# Editing an antibody Fv against Killer protein

The target was Killer protein from Pseudomonadota: MIKKFRHKGLKRFFDDPRYTDKRGISAIIADRLIVILDALDTIEKAEEMDIVGLYFHGLKGQRKGEYSVRVTGNWRITWRMDGNDVIDLNLEDYH

The starting Fv, numbered sequentially along each chain, was: VH: QVQLQQSGTELKKPGASVKISCKATGYTYTFIIIEWIKQRPGHGLEWIGEIDLRDGSTNYNENFKGKATFTANTSSNTVYMQLSSLTSEDSAVYYCAREGSGIVFAYWGQGTLVTVSA VL: DIVMTQSQKFMSTSVGDRVSVTCKASQNVDDELAWYQEKPGQSPKTLIYSIDDRASGVPDRFTGSASGTDFTLTITNVQSEDLAEYFCQQGHRLPFTFGGGTKLEIK

A model of the two together, with the target as the first chain:
Amino acid sequence: MIKKFRHKGLKRFFDDPRYTDKRGISAIIADRLIVILDALDTIEKAEEMDIVGLYFHGLKGQRKGEYSVRVTGNWRITWRMDGNDVIDLNLEDYH
Amino acid sequence: QVQLQQSGTELKKPGASVKISCKATGYTYTFIIIEWIKQRPGHGLEWIGEIDLRDGSTNYNENFKGKATFTANTSSNTVYMQLSSLTSEDSAVYYCAREGSGIVFAYWGQGTLVTVSA
Amino acid sequence: DIVMTQSQKFMSTSVGDRVSVTCKASQNVDDELAWYQEKPGQSPKTLIYSIDDRASGVPDRFTGSASGTDFTLTITNVQSEDLAEYFCQQGHRLPFTFGGGTKLEIK
């Protein structure tokens, strides 16, 4: 289950049961965020996000213990696991 | 096994257009992004852009905006790239590729040779 | 755009040797660095992704490493079938970009 966010706009978006509060996130990526967030809320292990099209991988070096999936070419979702829970969930913009 | 099948060799004159197809086979996906890559002899590899088969959304390399246009037929898992206003600089091998498991270009099509000559 | 530079255009080696192909990014690409192999007459094929993760079916004699923005593909116990051109590629920021390639010749 998703327990903690590092991104306030992503948290607002997730907490809205209709996914309509888009303050602080790009509307262009909203539909992809819904699919990714729903999946993240159901996993018990990070490797369950190894889904075709998501570019799932573990981060390395100073970011070891974080995981990443691709939302679009310049957008990533990253997180850590605390037991079976998703924590430090962030939306990163590489523009 | 995932396979990408591209349409065959094209011979074109300057000013014409060409449409290359790329059909994905293997299994059904929720997210399928198809990448397009240009390879000219002596110029290496250049990313043209990408299309998401699920919703038709696209990202183009700025250098190819106005040159390349992507479309898709999601019921057949087929994407198309149209190149317009062909010049000799468009002569190249064009690849489609599919992302997967942290890999941008995990699976490659066989390539489509386009030759533009007067 | 992030420029990927492979300063070695050609390398020559012998079966059983160890060879290293280098690639430099013009800026940070985090771990979103891949290596591709293109054999004569074939499409490119993924060797390494995320700096040091081998793609399925890639022998363990292929390894990837990094130091900052300097990336290395190392091939140990080189085999005759390793005759190919090797490209690095960054997936960190659009447009995705490739190194210019390194052709490996086997004596």
């Amino acid at each position: 289950m998703i327990k903690k966010f590092r991104h306030k706009g992503l948290k607002r978006f997730f907490d809205d049961p209709r996914y309509t509060d888009k303050r602080g996130i790009s509307a262009i990526i909203a539909d992809r965020l819904i699919v990714i967030l729903d999946a993240l809320d159901t996993i018990e292990k990070a490797e369950e996000m190894d889904i075709v099209g998501l570019y799932f991988h573990g981060l390395k070096g100073q970011r070891k213990g974080e995981y990443s999936v691709r939302v679009t070419g310049n957008w990533r979702i990253t997180w850590r696991m605390d037991g079976n829970d998703v924590i430090d969930l962030n939306l990163e913009d590489y523009h | 096994q995932v396979q990408l099948q591209q349409s065959g060799t094209e011979l074109k004159k300057p000013g014409a257009s060409v449409k290359i197809s790329c059909k994905a086979t293997g299994y059904t996906y929720t997210f399928i992004i198809i990448e397009w890559i240009k390879q000219r002899p002596g110029h290496g590899l250049e990313w043209i852009g990408e299309i998401d088969l699920r919703d038709g959304s696209t990202n183009y390399n700025e250098n190819f905006k106005g040159k390349a246009t992507f479309t898709a037929n999601t019921s057949s898992n087929t994407v198309y790239m149209q190149l317009s206003s062909l010049t000799s600089e468009d002569s190249a091998v064009y690849y489609c590729a599919r992302e997967g498991s942290g890999i941008v270009f995990a699976y490659w099509g066989q390539g489509t040779l386009v030759t533009v000559s007067a | 755009d992030i420029v990927m530079t492979q300063s070695q255009k050609f390398m020559s080696t012998s079966v059983g040797d160890r060879v290293s192909v280098t690639c430099k990014a013009s800026q940070n690409v985090d771990d979103e660095l891949a290596w591709y192999q293109e054999k004569p007459g074939q499409s490119p094929k993924t060797l390494i992704y995320s700096i040091d993760d081998r793609a399925s079916g890639v022998p363990d004699r292929f390894t990837g490493s990094a130091s900052g923005t300097d990336f290395t593909l190392t091939i140990t116990n080189v085999q005759s079938e390793d005759l190919a051109e090797y490209f690095c590629q960054q997936g960190h920021r659009l447009p995705f970009t490739f190194g210019g390639g390194t052709k490996l010749e086997i004596k």

All structures and outcomes here come from computer prediction, not measurement, and may not reflect real binding.

Round 1. The first edit was light-chain D31L, in CDR-L1. The starting design could not be placed reliably on the target, so D31 had no known partner. The edit made for a worse predicted binder and was dropped. The variant could not be placed either, leaving no contacts to explain the decline.

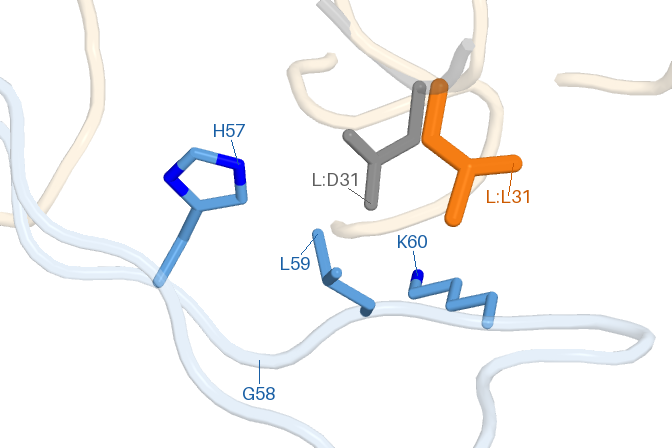
Light-chain D31L near target H57, G58, L59 and K60, with the old side chain gray, the new one orange and target residues blue. Throughout, dashed lines are the polar contacts of just the one model drawn; the text counts only contacts that most of the models share.

Round 2. Light-chain G91L replaced a CDR-L3 glycine, also without known partners. In this variant, predicted recognition of the target improved greatly, and it became the current lead. The Fv now settled into a defined position, with the L91 backbone hydrogen-bonded to target R76. Since that bond did not involve the side chain, leucine may have helped by restraining a flexible loop.

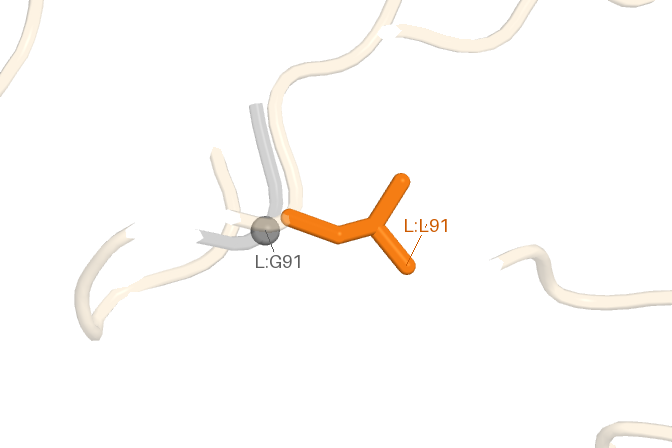
Light-chain G91L, with no target residue close enough to be drawn.

Round 3. Heavy-chain F31E came with light-chain H92S/L94H. F31 had rested against target V35. H92 had touched target Y94 and bonded through its backbone to R76, while L94 had covered G73 and N74, with a backbone hydrogen bond to N74. Bearing these edits, the Fv was predicted to bind far less strongly, and all were discarded. It no longer had a reliable placement. Trading hydrophobic and aromatic side chains for more polar ones probably removed useful packing, though no single edit could be blamed.

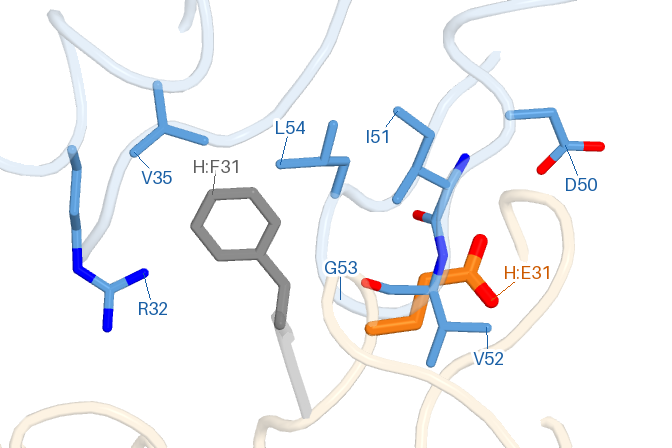
Heavy-chain F31E, laid onto the earlier design's pose, with target R32, V35 and D50 through L54.

Round 4. Light-chain R93Q changed an arginine that lay against target H95. The edit pushed predicted binding downward and was not kept. Q93 hydrogen-bonded to the backbone of target Y94 instead, and heavy-chain E99 lost touch with target V52. The new bond apparently did not make up for arginine's long reach along the target's C-terminus.

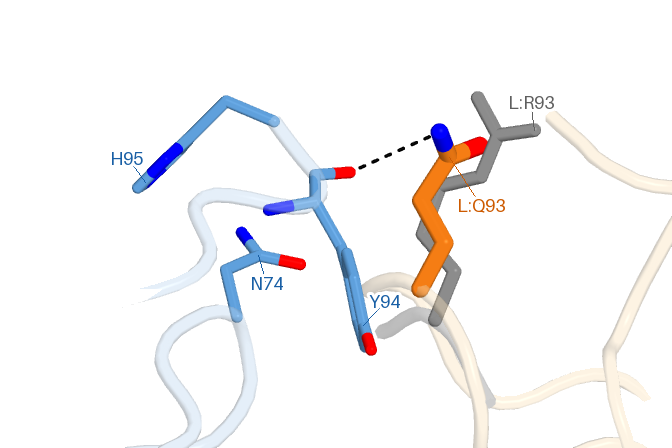
Light-chain R93Q beside target N74, Y94 and H95.

Round 5. Heavy-chain S57I altered a CDR-H2 serine that only grazed target R32. With this edit, binding was predicted to be better, and the variant became the current lead. I57 leaned on R32, whose aliphatic stem plausibly suited a larger nonpolar neighbor. The wider interface shifted too: heavy-chain N59 gained a hydrogen bond to target T72 and heavy-chain R98 met target V52, while heavy-chain E99 left target V52 and G53 and sat near the similarly charged D50.

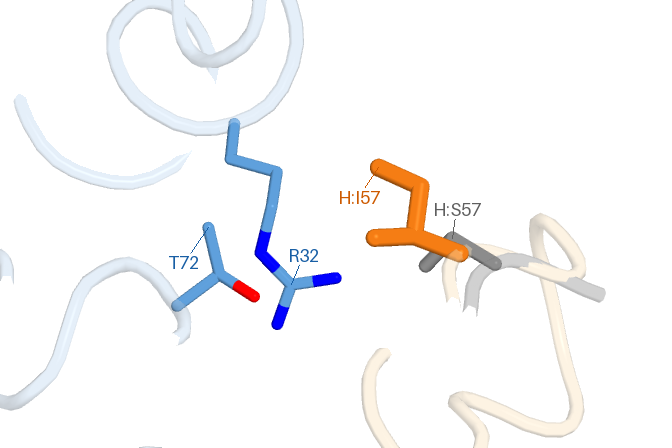
Heavy-chain S57I with target R32 and T72.

Round 6. Heavy-chain G100L added a side chain in CDR-H3, where glycine had brushed target D50 and V52. It made for a much worse predicted binder and was set aside. L100 found no lasting partner, and the contacts just gained by heavy-chain N59 and R98 disappeared. Heavy-chain R54 also approached the equally positive target R32. The loop may have needed glycine's small size or backbone freedom.

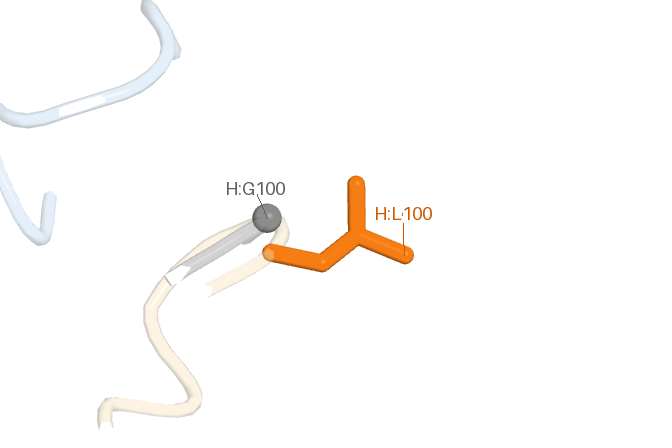
Heavy-chain G100L, with no target residue near enough to show.

Round 7. Heavy-chain N59L replaced the asparagine that hydrogen-bonded to target T72. Predicted recognition was about equal to that of the current lead, which stayed. L59 only skimmed target R70, T72 and G73. Heavy-chain F31 lost some packing while heavy-chain I32 and I33 gained some, so the changes may have balanced out, and the T72 bond looked dispensable.

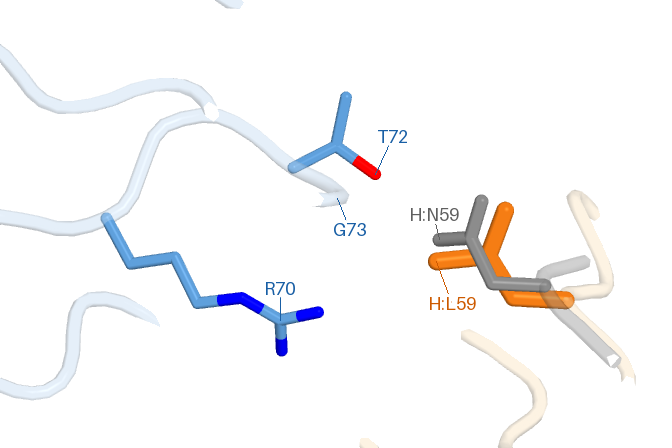
Heavy-chain N59L facing target R70, T72 and G73.

Round 8. Heavy-chain I32L/E99N came with light-chain I51A. Neither isoleucine had a steady partner. E99 had rested on target Y55 and bonded to the backbones of G53 and Y55, but sat close to the acidic D50. Bearing these edits, the Fv was predicted to bind more strongly, and all three entered the current lead.

N99 kept the G53 bond and Y55 packing without the charge conflict, while L32 and A51 made no lasting contact. Heavy-chain I103 reached target R70, although heavy-chain D55 and I57 let go of target R32. Relief of repulsion was a plausible reason for the gain, but the edits were never tested separately.

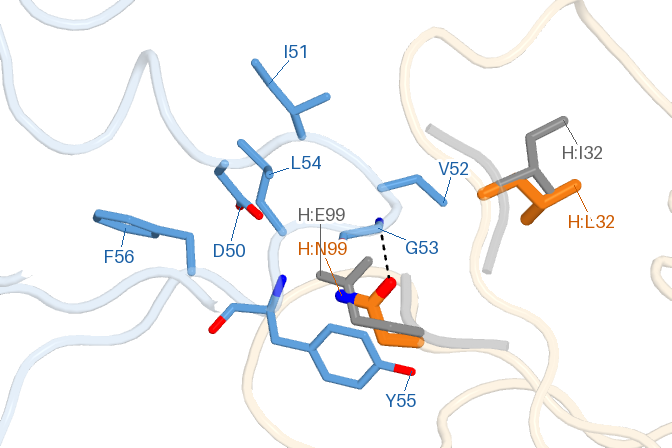
Heavy-chain I32L/E99N with target D50 through F56.

Round 9. Light-chain D30E lengthened an aspartate that had marginal contact with target R63 and Y94. This left predicted binding essentially where it was, so D30 stayed. E30 reached R63 and formed a salt bridge, perhaps too exposed to water to add much.

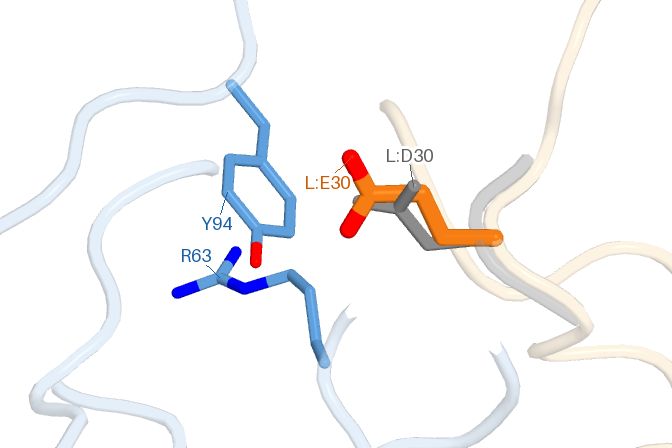
Light-chain D30E with target R63 and Y94.

Round 10. Light-chain D30R reversed the charge of that same aspartate, at the fringe of target R63 and Y94. Binding was expected to be comparable, and the current lead held. R30 hydrogen-bonded to Y94 but brought its positive charge near R63. With either charge tolerated, this position probably contributed little.

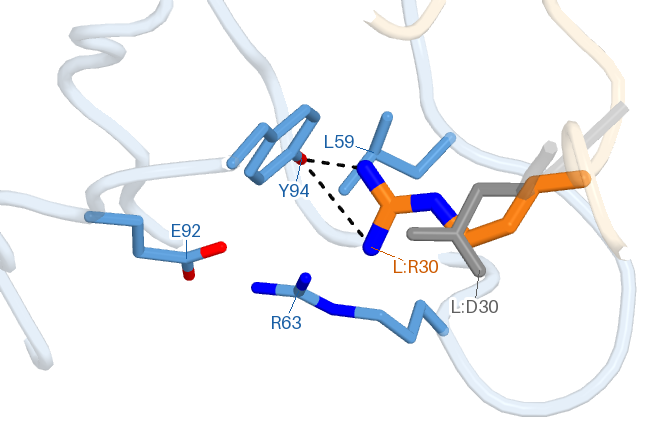
Light-chain D30R among target L59, R63, E92 and Y94.

Round 11. Heavy-chain I33L reshaped a CDR-H1 side chain that sat against target Y55. It made for a practically unchanged predicted binder and was not adopted. L33 kept that contact, and heavy-chain F105 also settled against Y55. Either aliphatic shape seemed adequate beside the ring.

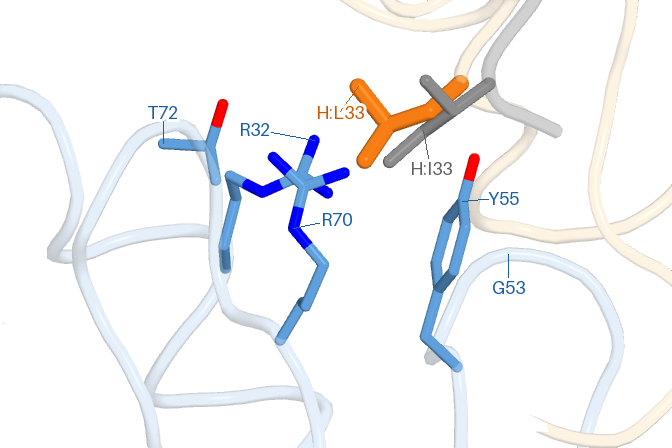
Heavy-chain I33L with target R32, G53, Y55, R70 and T72.

Round 12. The edits were heavy-chain F31Y/D52S/S101D. F31 had nestled among target R32, V35, I36, I51, G53 and L54. D52 had formed a salt bridge with target R32, and S101 a hydrogen bond with target D50. Predicted recognition was far poorer than in the current lead, and the variant was dropped.

Y31 gained a backbone bond to target V52 but lost I36, I51 and G53. S52 offered R32 only a hydrogen bond, and D101 put negative charge beside D50. Heavy-chain E35 also lost its salt bridge to target R70. A hydroxyl in a greasy patch, weaker charge pairing and new repulsion could each have contributed.

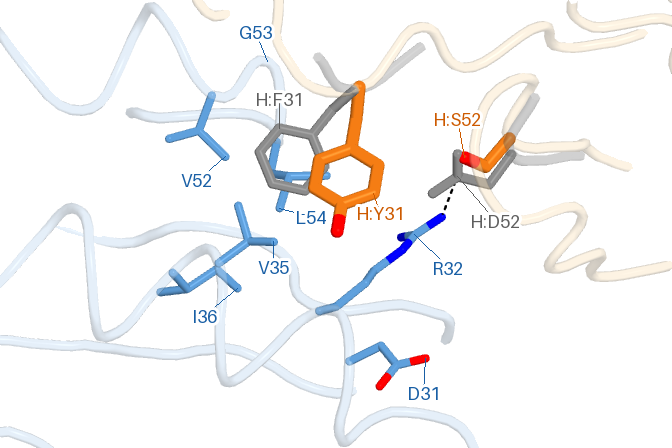
Heavy-chain F31Y/D52S with target D31, R32, V35, I36, V52, G53 and L54.

Round 13. Heavy-chain E35R came with light-chain D53P/L94P. E35 had bonded to target Y55 and paired with R70, D53 had paired with target K60, and L94 had held target G73 and N74. Bearing these edits, the Fv was predicted to bind much less strongly, and none was kept. The model could no longer place it with confidence. An arginine facing R70, the removal of an acid near K60 and backbone strain from proline were all possible causes.

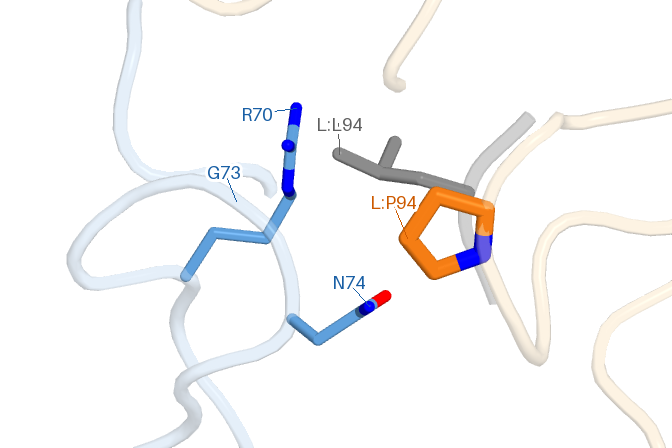
Light-chain L94P, laid onto the earlier design's pose, with target R70, G73 and N74.

Round 14. Heavy-chain G100Q returned to the glycine lightly touching target D50 and V52. It pushed predicted binding sharply downward and was discarded. No dependable arrangement of the complex remained. Since polar glutamine and nonpolar leucine both fared badly, the likely issue was bulk or backbone geometry rather than polarity.

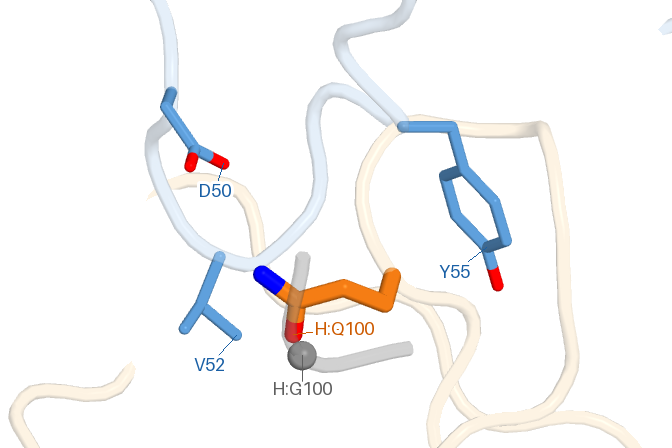
Heavy-chain G100Q, laid onto the earlier design's pose, near target D50, V52 and Y55.

Round 15. Heavy-chain F105L came with light-chain D52S/L94P. F105 had just reached target Y55, D52 had made a salt bridge to target K60, and L94 had lain over target G73 and N74, its backbone bonded to N74. With these edits, binding was predicted to be far poorer, so the current lead stood.

L105 sat against Y55, S52 kept only a hydrogen bond to K60, and P94 touched target Y94 instead of G73 and N74. Heavy-chain G102 lost its backbone bond to target F56. Proline may have distorted CDR-L3, but L94 was only ever changed alongside other residues.

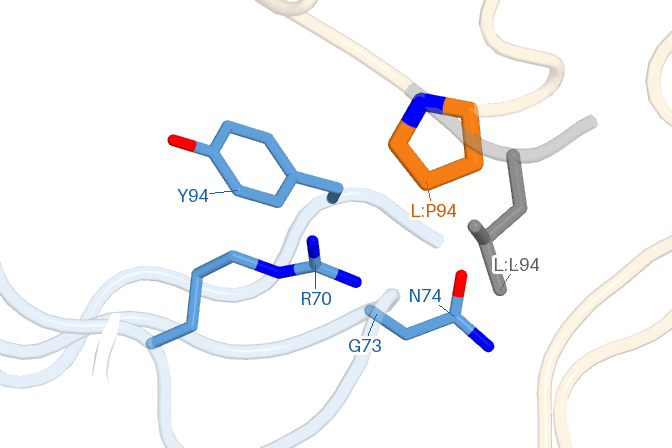
Light-chain L94P with target R70, G73, N74 and Y94.

Round 16. Heavy-chain Y27I/S101N came with light-chain R93M. Y27 had no steady partner, S101 had bonded to target D50, and R93 had stretched along target Y94 and H95. Together the edits made for a much worse predicted binder and were dropped.

I27 remained without a partner, N101 pressed against D50 and bonded to its backbone, and M93 merely brushed target N74 and Y94. Heavy-chain I33 and E35 lost target Y55, and E35 lost R70. Losing the arginine echoed round 4, though the larger residue at 101 could also have displaced the heavy chain.

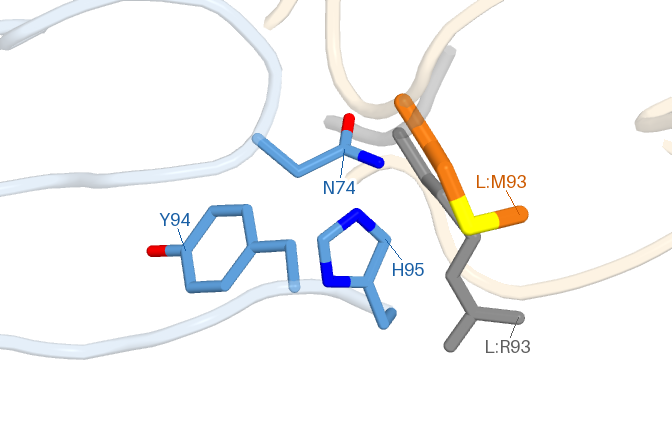
Light-chain R93M with target N74, Y94 and H95.

The best design was the one from round 8, carrying heavy-chain I32L/S57I/E99N and light-chain I51A/G91L. It had a confidently modelled interface and was predicted to bind far better than the start.

Its sequence was: VH: QVQLQQSGTELKKPGASVKISCKATGYTYTFLIIEWIKQRPGHGLEWIGEIDLRDGITNYNENFKGKATFTANTSSNTVYMQLSSLTSEDSAVYYCARNGSGIVFAYWGQGTLVTVSA VL: DIVMTQSQKFMSTSVGDRVSVTCKASQNVDDELAWYQEKPGQSPKTLIYSADDRASGVPDRFTGSASGTDFTLTITNVQSEDLAEYFCQQLHRLPFTFGGGTKLEIK

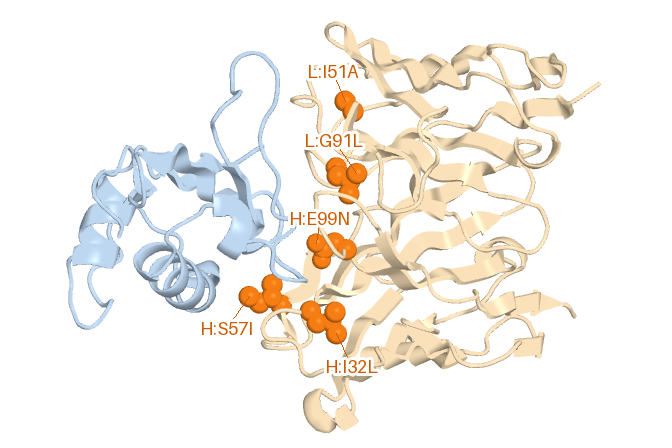
The final complex, with the target pale blue, the binder pale orange and side chains that differ from the start as orange spheres.

For this target, the predictions favored nonpolar packing supported by well-placed acids. Heavy-chain F31 filled the patch around target V35, I36, I51 and L54, and heavy-chain I33 and I103 met target Y55, with leucine equally acceptable at 33. Isoleucine beat serine at heavy-chain 57, ending up against target T72. Acids answered the target's basic residues: heavy-chain E35 and E50 paired with R70, heavy-chain D52 with R32, light-chain E32 with R76, and light-chain D52 and D53 with K60.

Near target D50, the preferred CDR-H3 residues were small and neutral: N99, G100 and S101. In CDR-L3, the predictions favored leucine over glycine at 91, arginine at 93 against target Y94 and H95, and the original H92 and L94, whose backbones bonded to target R76 and N74. Light-chain 30 and heavy-chain 59 tolerated the changes tried.

The clearest things to avoid, according to the predictions, were bulk at heavy-chain 100 and glutamine in place of light-chain R93. More tentatively, since the evidence came from combined edits, they argued against polar groups at heavy-chain 31, acids beside target D50, proline at light-chain 94 and removing the acids that faced target R32, K60 and R70.